User: The target is a positive regulator of CheA protein activity from Sandaracinus amylolyticus, and the binder is a 64-residue minibinder.

Target sequence: MGQQVVRFRVATAQLAIAAEHVDEIVPCDAPTIVPGVPAHVAGIVAVRGDAVPLLDLRIFLGLGDAVRSEDREPRVLVVRAAGYRVGLICDVVVGVRAIDEESLAPPASVQPPELREHAQAQLDLGDAIAVVLDVERMLEAARA

Starting binder: SLTIAEMIAILEEIIAILEEEIEEAKENGGDDDDSKEEIRRLKFKKGSTAFLLAILKQVEAKQQ

The two are predicted to dock like this:
Amino acid sequence: MGQQVVRFRVATAQLAIAAEHVDEIVPCDAPTIVPGVPAHVAGIVAVRGDAVPLLDLRIFLGLGDAVRSEDREPRVLVVRAAGYRVGLICDVVVGVRAIDEESLAPPASVQPPELREHAQAQLDLGDAIAVVLDVERMLEAARA
Amino acid sequence: SLTIAEMIAILEEIIAILEEEIEEAKENGGDDDDSKEEIRRLKFKKGSTAFLLAILKQVEAKQQ
Repeated sequence: MGQQVVRFRVATAQLAIAAEHVDEIVPCDAPTIVPGVPAHVAGIVAVRGDAVPLLDLRIFLGLGDAVRSEDREPRVLVVRAAGYRVGLICDVVVGVRAIDEESLAPPASVQPPELREHAQAQLDLGDAIAVVLDVERMLEAARA
Repeated sequence: SLTIAEMIAILEEIIAILEEEIEEAKENGGDDDDSKEEIRRLKFKKGSTAFLLAILKQVEAKQQ
């Protein structure tokens, strides 16, 4: 029995989230800044008339500032977990991929440690190895 | 301009209103698709508001 993931990239990282957590993917509009919040909270954008807080994964996961030239159309991946709804800023959303359990491995070798802390698994996609994020744990940590 | 405490109070009020609206939709609505969509939309707003509230409460706690 296969599961589905949404594959995306942030900086040089190949990432994935179980599709069941993903509400929608929208263009990344300029956020409204909220003074005083942690740096990894980029602000708020309107998504279908709702104010949705944005999480900057470059900052939160320690991924640096590098951007591939083809990854210049950022998207917001709107996710729900842990009773929260948050937009994740992505450099590109690659697509939805069905996966087999055999493609998953423990995330022990994931780098950097900030990313490993929130990794559920490593996923062999054939053309790349992606990190599957534990979205519930990540959102609980990101509120701090 | 709003203070952190004022923003928290506003977000808490918004959550309370959303919880009330969700309960009213459950009590007054049937099983039809419009009622289910309304409840889902209200829950989405609540989830977005809840994350921001949690952030601001941590910011306030650190200022102490």

Where do they meet?

Model: All structures and binding effects discussed here are computed, not measured. The binder's second helix lies across target strands, loops and part of a helix. Binder F44 and K45 face charged target residues, while F51 and I55 meet a more hydrophobic surface.

User: Taking that as the working design, what does I4V/A54M do?

Model: It is predicted to destabilize the complex greatly. Binder I4, in the first helix, grazes target P35, and A54 rests against target R143. The variant cannot be placed reliably. Methionine may crowd the interface, but the two effects are not separated.

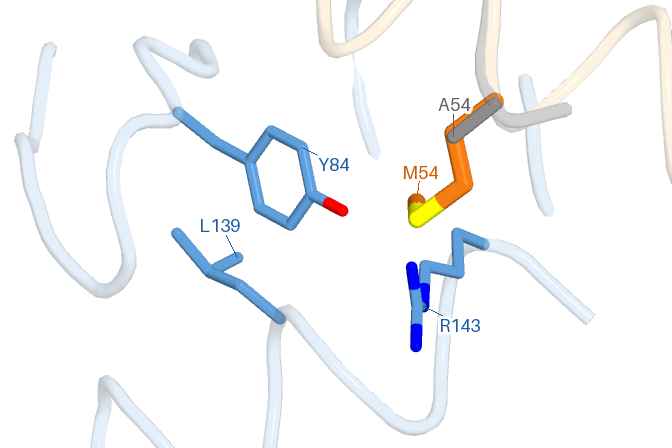
A54M overlaid on the earlier pose near target Y84, L139 and R143, with the old side chain gray, the new orange and target residues blue. The close-ups each come from a single predicted structure, whose polar contacts are dashed; the text follows the consensus of the predictions, so the two can differ.

User: What about I55V?

Model: This mutation is predicted to stabilize the complex greatly, and it enters the working design. Valine keeps isoleucine's contacts with target V37, V41 and R143. Elsewhere, binder K45 loses its salt bridge to target D50, and S48 its hydrogen bond to target R85. The shorter side chain may fit more comfortably, though the contacts do not explain the gain.

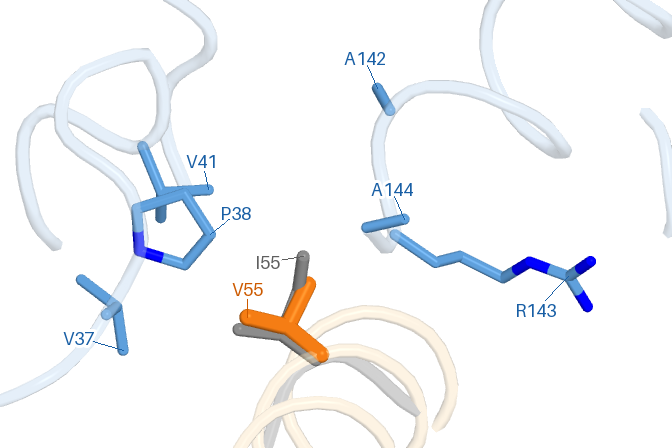
I55V among target V37, V41 and R143.

User: And K45Y?

Model: It is predicted to destabilize the complex, so lysine stays. Both side chains lie against target D50, and binder R41 gains a salt bridge to it. A positive residue may suit this acidic neighbor better than a neutral ring.

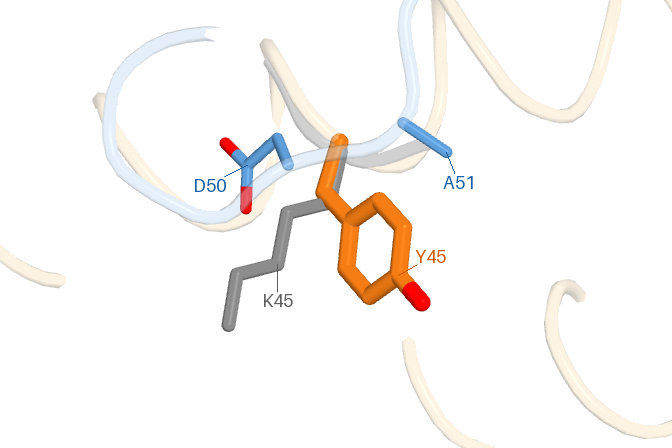
K45Y beside target D50 and A51.

User: How does K45Y/V59S fare?

Model: The pair is predicted to destabilize the complex sharply. Tyrosine again meets target D50, while serine replaces valine's packing against target G36 with a hydrogen bond to its backbone. New contacts reach target V34, V37 and P38, but binder A54 loses target Y84. Since K45Y alone costs less, V59S probably adds to the penalty.

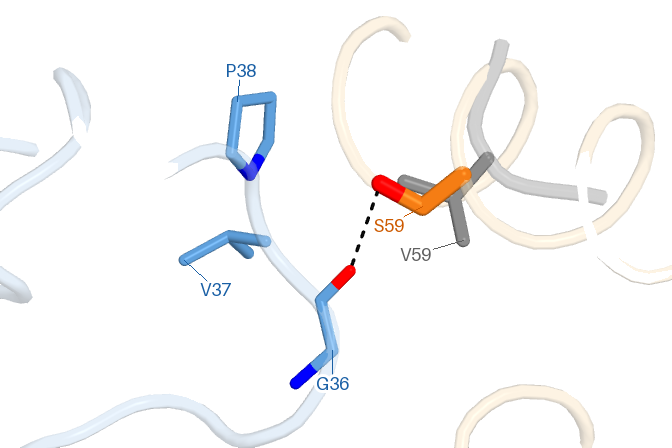
V59S near target G36, V37 and P38.

User: What happens with L52Y/K62A?

Model: A large destabilization is predicted. Binder L52 lightly contacts target I44 and P53, and K62 just reaches target A144. With no dependable model of the variant's interface, neither mutation can be singled out from this pair.

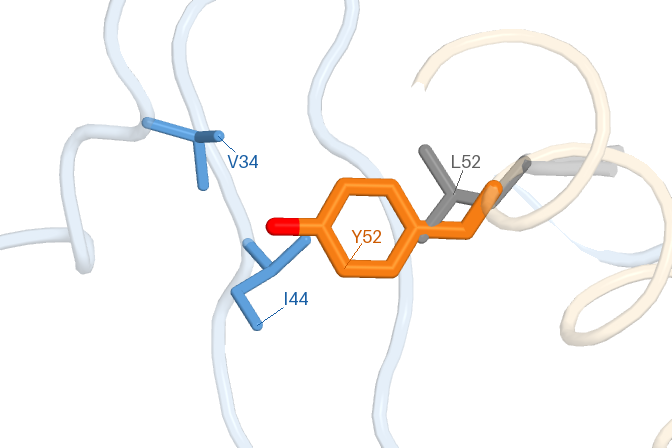
L52Y near target V34 and I44.

User: And S48G/Q58L?

Model: This variant is predicted to destabilize the complex strongly. Glycine loses serine's light contact with target V52, leucine keeps glutamine's contacts with target R143 and A144, and binder F44 loses target D23. Glycine may loosen the helix, or leucine may suit its polar surroundings poorly.

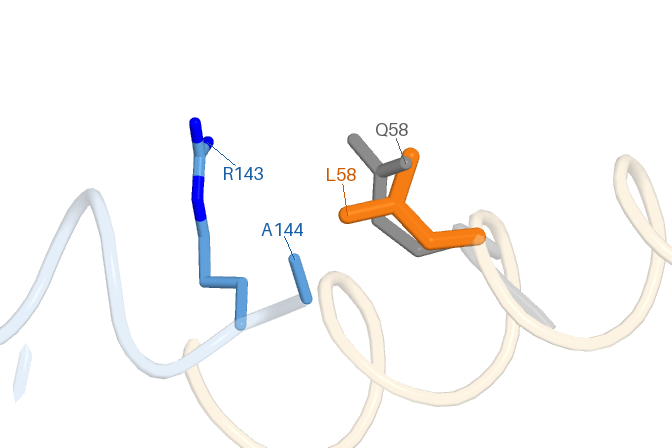
Q58L beside target R143 and A144.

User: What does L52Y do alone?

Model: By itself it is predicted to destabilize the complex greatly, so it could account for the L52Y/K62A result. Leucine's light contacts with target I44 and P53 give way to an uncertain binding arrangement. Tyrosine may be too bulky here.

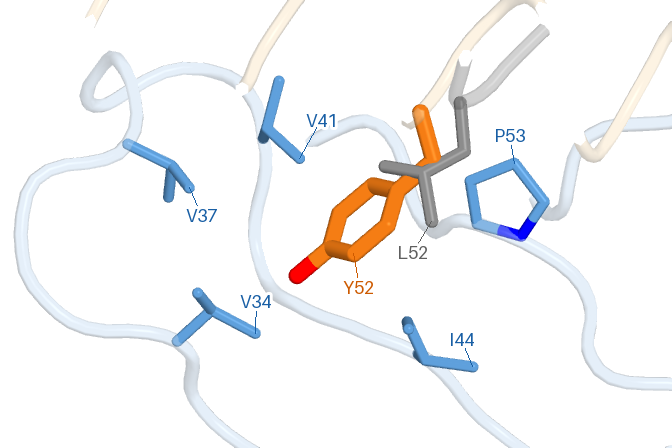
L52Y with target V34, V37, V41, I44 and P53.

User: How about F51E?

Model: Glutamate is predicted to destabilize the complex severely. Binder F51 nestles among target P53, Y84, V86, A142 and R143, whereas the variant has no reliable placement. Burying a carboxylate in this mostly nonpolar pocket is probably costly, as is losing the ring.

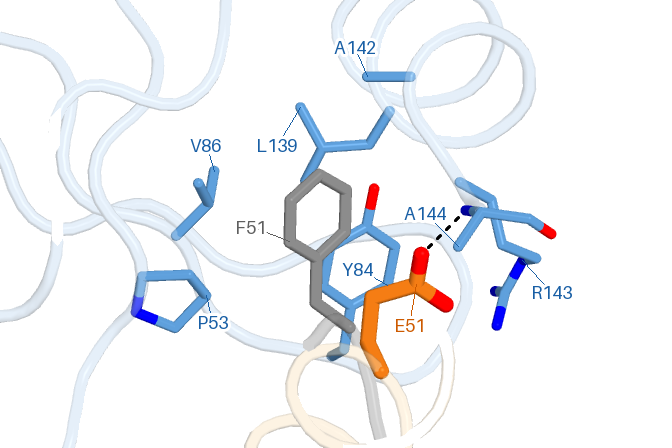
F51E amid target P53, Y84, V86, A142 and R143.

User: What comes of G47W/S48Y?

Model: Together they are predicted to destabilize the complex greatly. Binder G47 makes a backbone-to-backbone hydrogen bond with target R85, and S48 skims target A51, V52, P53 and R85. The new contacts are uncertain, but two large rings plausibly block that close approach.

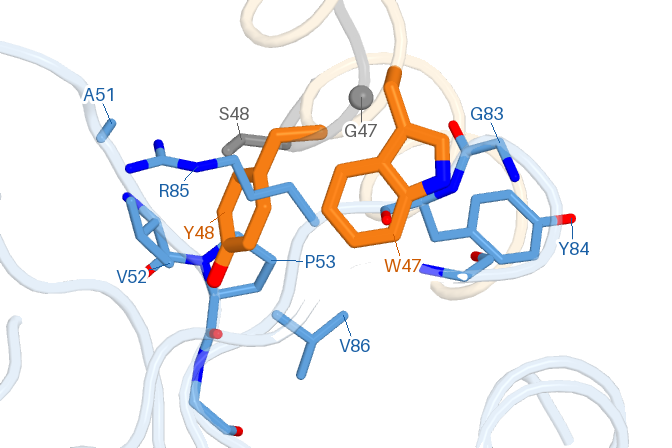
G47W/S48Y overlaid on the earlier pose, near target V52, P53, Y84 and R85.

User: And F44D/Q58S?

Model: This pair is predicted to stabilize the complex and joins I55V in the working design. Binder F44 lies against target D23, R80 and R85; aspartate forms salt bridges with both arginines, despite the nearby negative D23. Binder S58 keeps only faint contact with target R143 and A144. Binder S48 gains a hydrogen bond to the target R85 backbone, while binder R40 comes near the similarly charged target R80. The salt bridges plausibly help, but neither mutation is tested alone.

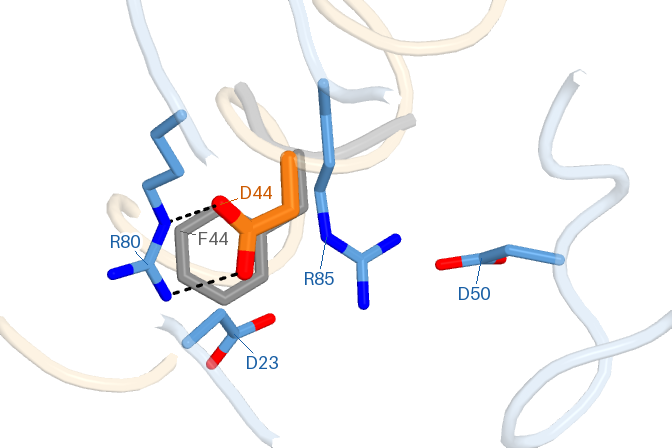
F44D with target D23, D50, R80 and R85.

User: What does S35G/G47S change?

Model: Predicted stability is about the same, and neither mutation is kept. Binder position 35 has no lasting target contact either way. S47 preserves the backbone bond to target R85, touches Y84 and R85, and hydrogen-bonds to the G83 backbone. Binder S48 loses its hydrogen bond, perhaps offsetting those gains.

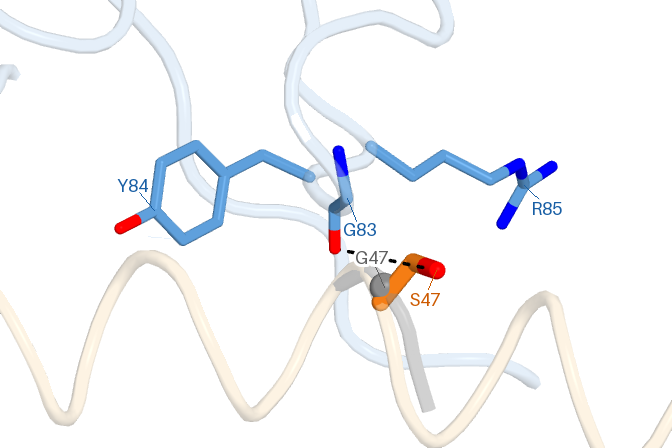
G47S beside target G83, Y84 and R85.

User: How does G47N/S48K compare?

Model: It is predicted to destabilize the complex heavily. Both original residues hydrogen-bond to the target R85 backbone, and the variant cannot be positioned with confidence. Larger side chains may crowd this spot, and lysine may also repel the arginine.

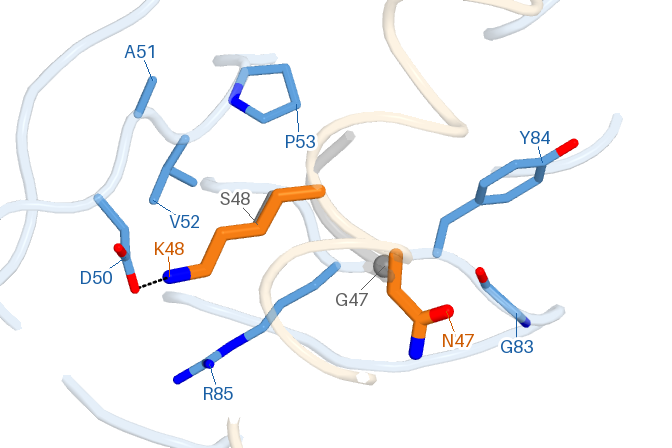
G47N/S48K near target D50, V52, Y84 and R85.

User: What about S48Q/F51L?

Model: The prediction is a much less stable complex, with unclear geometry. Glutamine may not fit where serine bonds to the target R85 backbone, and leucine may fill the pocket around target P53 and Y84 less well than phenylalanine. Either could be responsible.

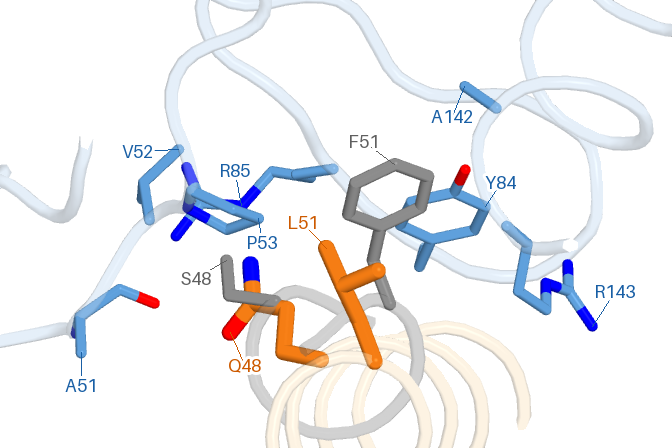
S48Q/F51L with target P53, Y84, R85 and A142.

User: And S48F/L52F?

Model: These are predicted to destabilize the complex greatly. F48 trades serine's hydrogen bond for packing against target D50, V52, P53, V78 and R85, while F52 meets target V34 instead of I44 and P53. Binder K45 switches from packing to a salt bridge with target D50. Despite the added contacts, the rings may disturb how the helix sits.

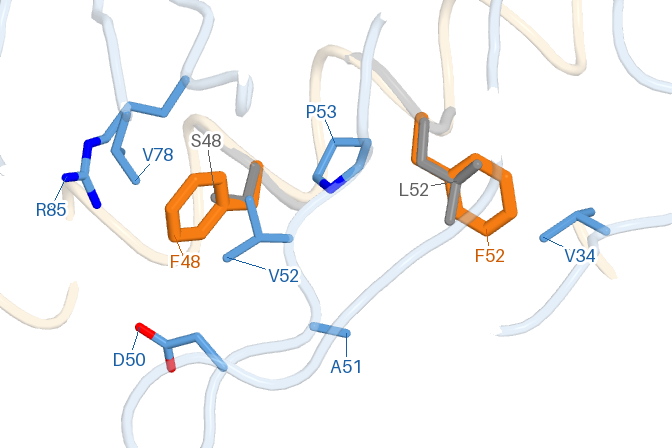
S48F/L52F among target V34, V52, P53, V78 and R85.

User: What is the effect of L52A?

Model: Alanine is predicted to destabilize the complex sharply. It still brushes target P53 but no longer reaches I44, and binder S48 loses its hydrogen bond. Considered with the aromatic variants, this suggests that leucine's size matters even though its contacts are light.

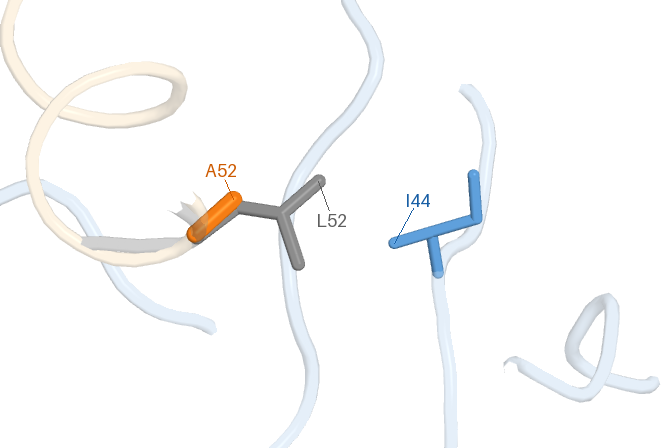
L52A near target I44.

User: How does K45R/S48A do?

Model: It is predicted to leave stability essentially unchanged and is not adopted. Arginine lies against target D50 as lysine does. Alanine gives up the hydrogen bond to target R85 for light contacts, and binder K62 gains one to the target A144 backbone. Small size may matter more than the hydroxyl at position 48.

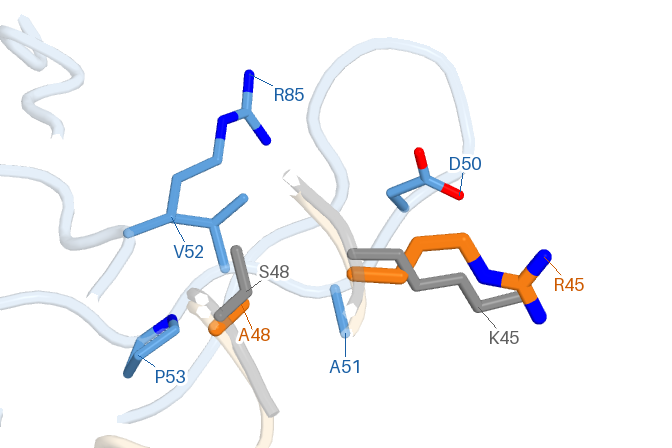
K45R/S48A near target D50, V52, P53 and R85.

User: And K62H?

Model: Little change in stability is predicted, so K62 remains. Lysine only grazes target A144 and histidine makes no persistent contact, suggesting that this contact contributes little.

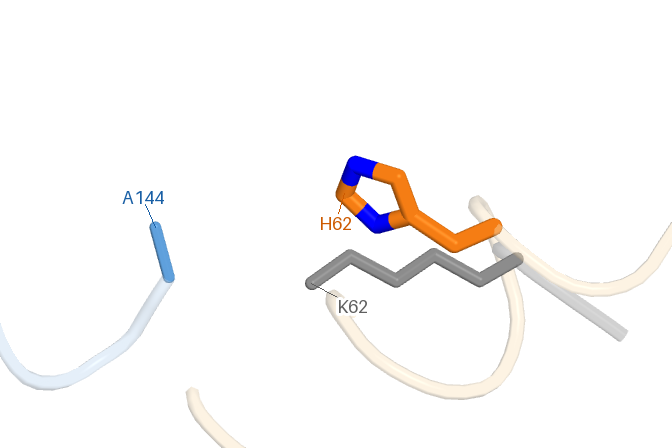
K62H with target A144.

User: What does R41K do?

Model: Its predicted effect is about neutral, and R41 stays. Neither side chain contacts the target steadily. Binder K45 gains a salt bridge to target D50 while D44 loses its bridge to target R85, changes that may cancel.

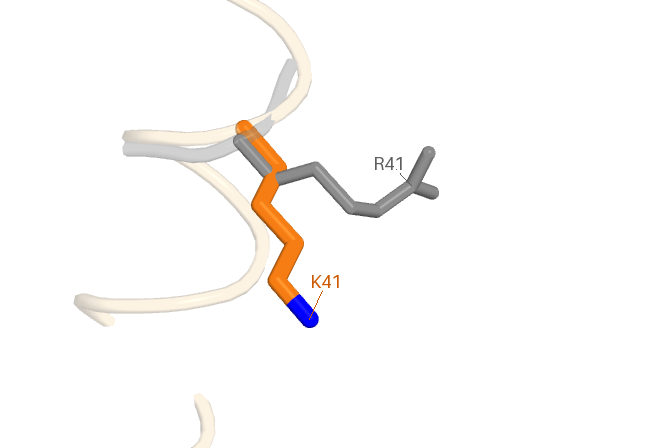
R41K, with no target residue close enough to draw.

User: What about D44V/K62R?

Model: The variant is predicted to destabilize the complex greatly. Valine touches target R80 and R85 but cannot form aspartate's salt bridges. Binder R62 turns a faint contact with target A144 into a hydrogen bond to its backbone, while binder S48 loses its own. Lost charge pairing is a likely cause, though it is not isolated.

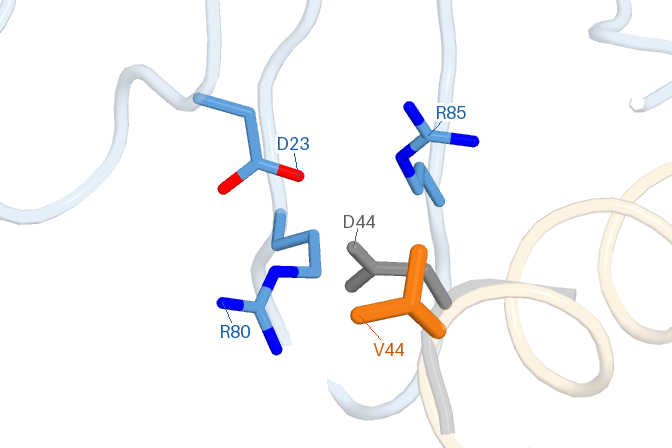
D44V beside target D23, R80 and R85.

User: Which design is best overall?

Model: The one carrying F44D/I55V/Q58S. Its complex is predicted to be far more stable than the starting one, and its interface is modelled with confidence.

Final binder: SLTIAEMIAILEEIIAILEEEIEEAKENGGDDDDSKEEIRRLKDKKGSTAFLLAVLKSVEAKQQ

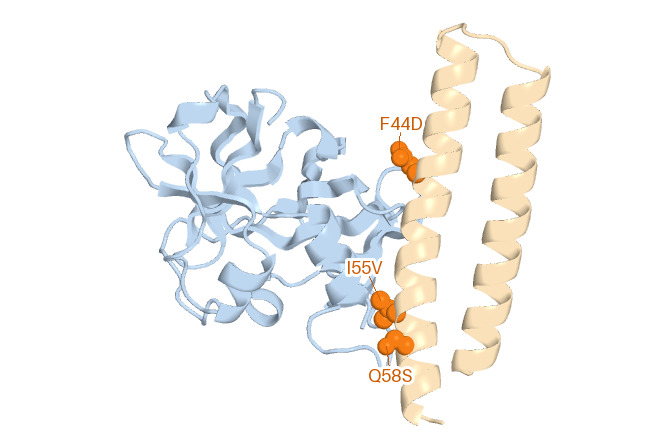
The final complex, with the target pale blue, the binder pale orange and the side chains changed from the start as orange spheres.

User: What does this target want from a binder?

Model: The predictions favor a closely seated helix with well-sized hydrophobic side chains: phenylalanine at binder position 51 in the pocket around target P53, Y84 and V86, leucine at 52 near target I44, and valine at 55 against target V37 and V41. They also favor lysine or arginine at 45 beside target D50.

From paired mutations, and so less certainly, they favor aspartate at 44 facing target R80 and R85, valine at 59 by target G36, and small residues along the target R85 backbone: glycine or serine at 47, serine or alanine at 48. They argue against bulk at 47 and 48, glutamate at 51, tyrosine at 45, and either alanine or an aromatic ring at 52.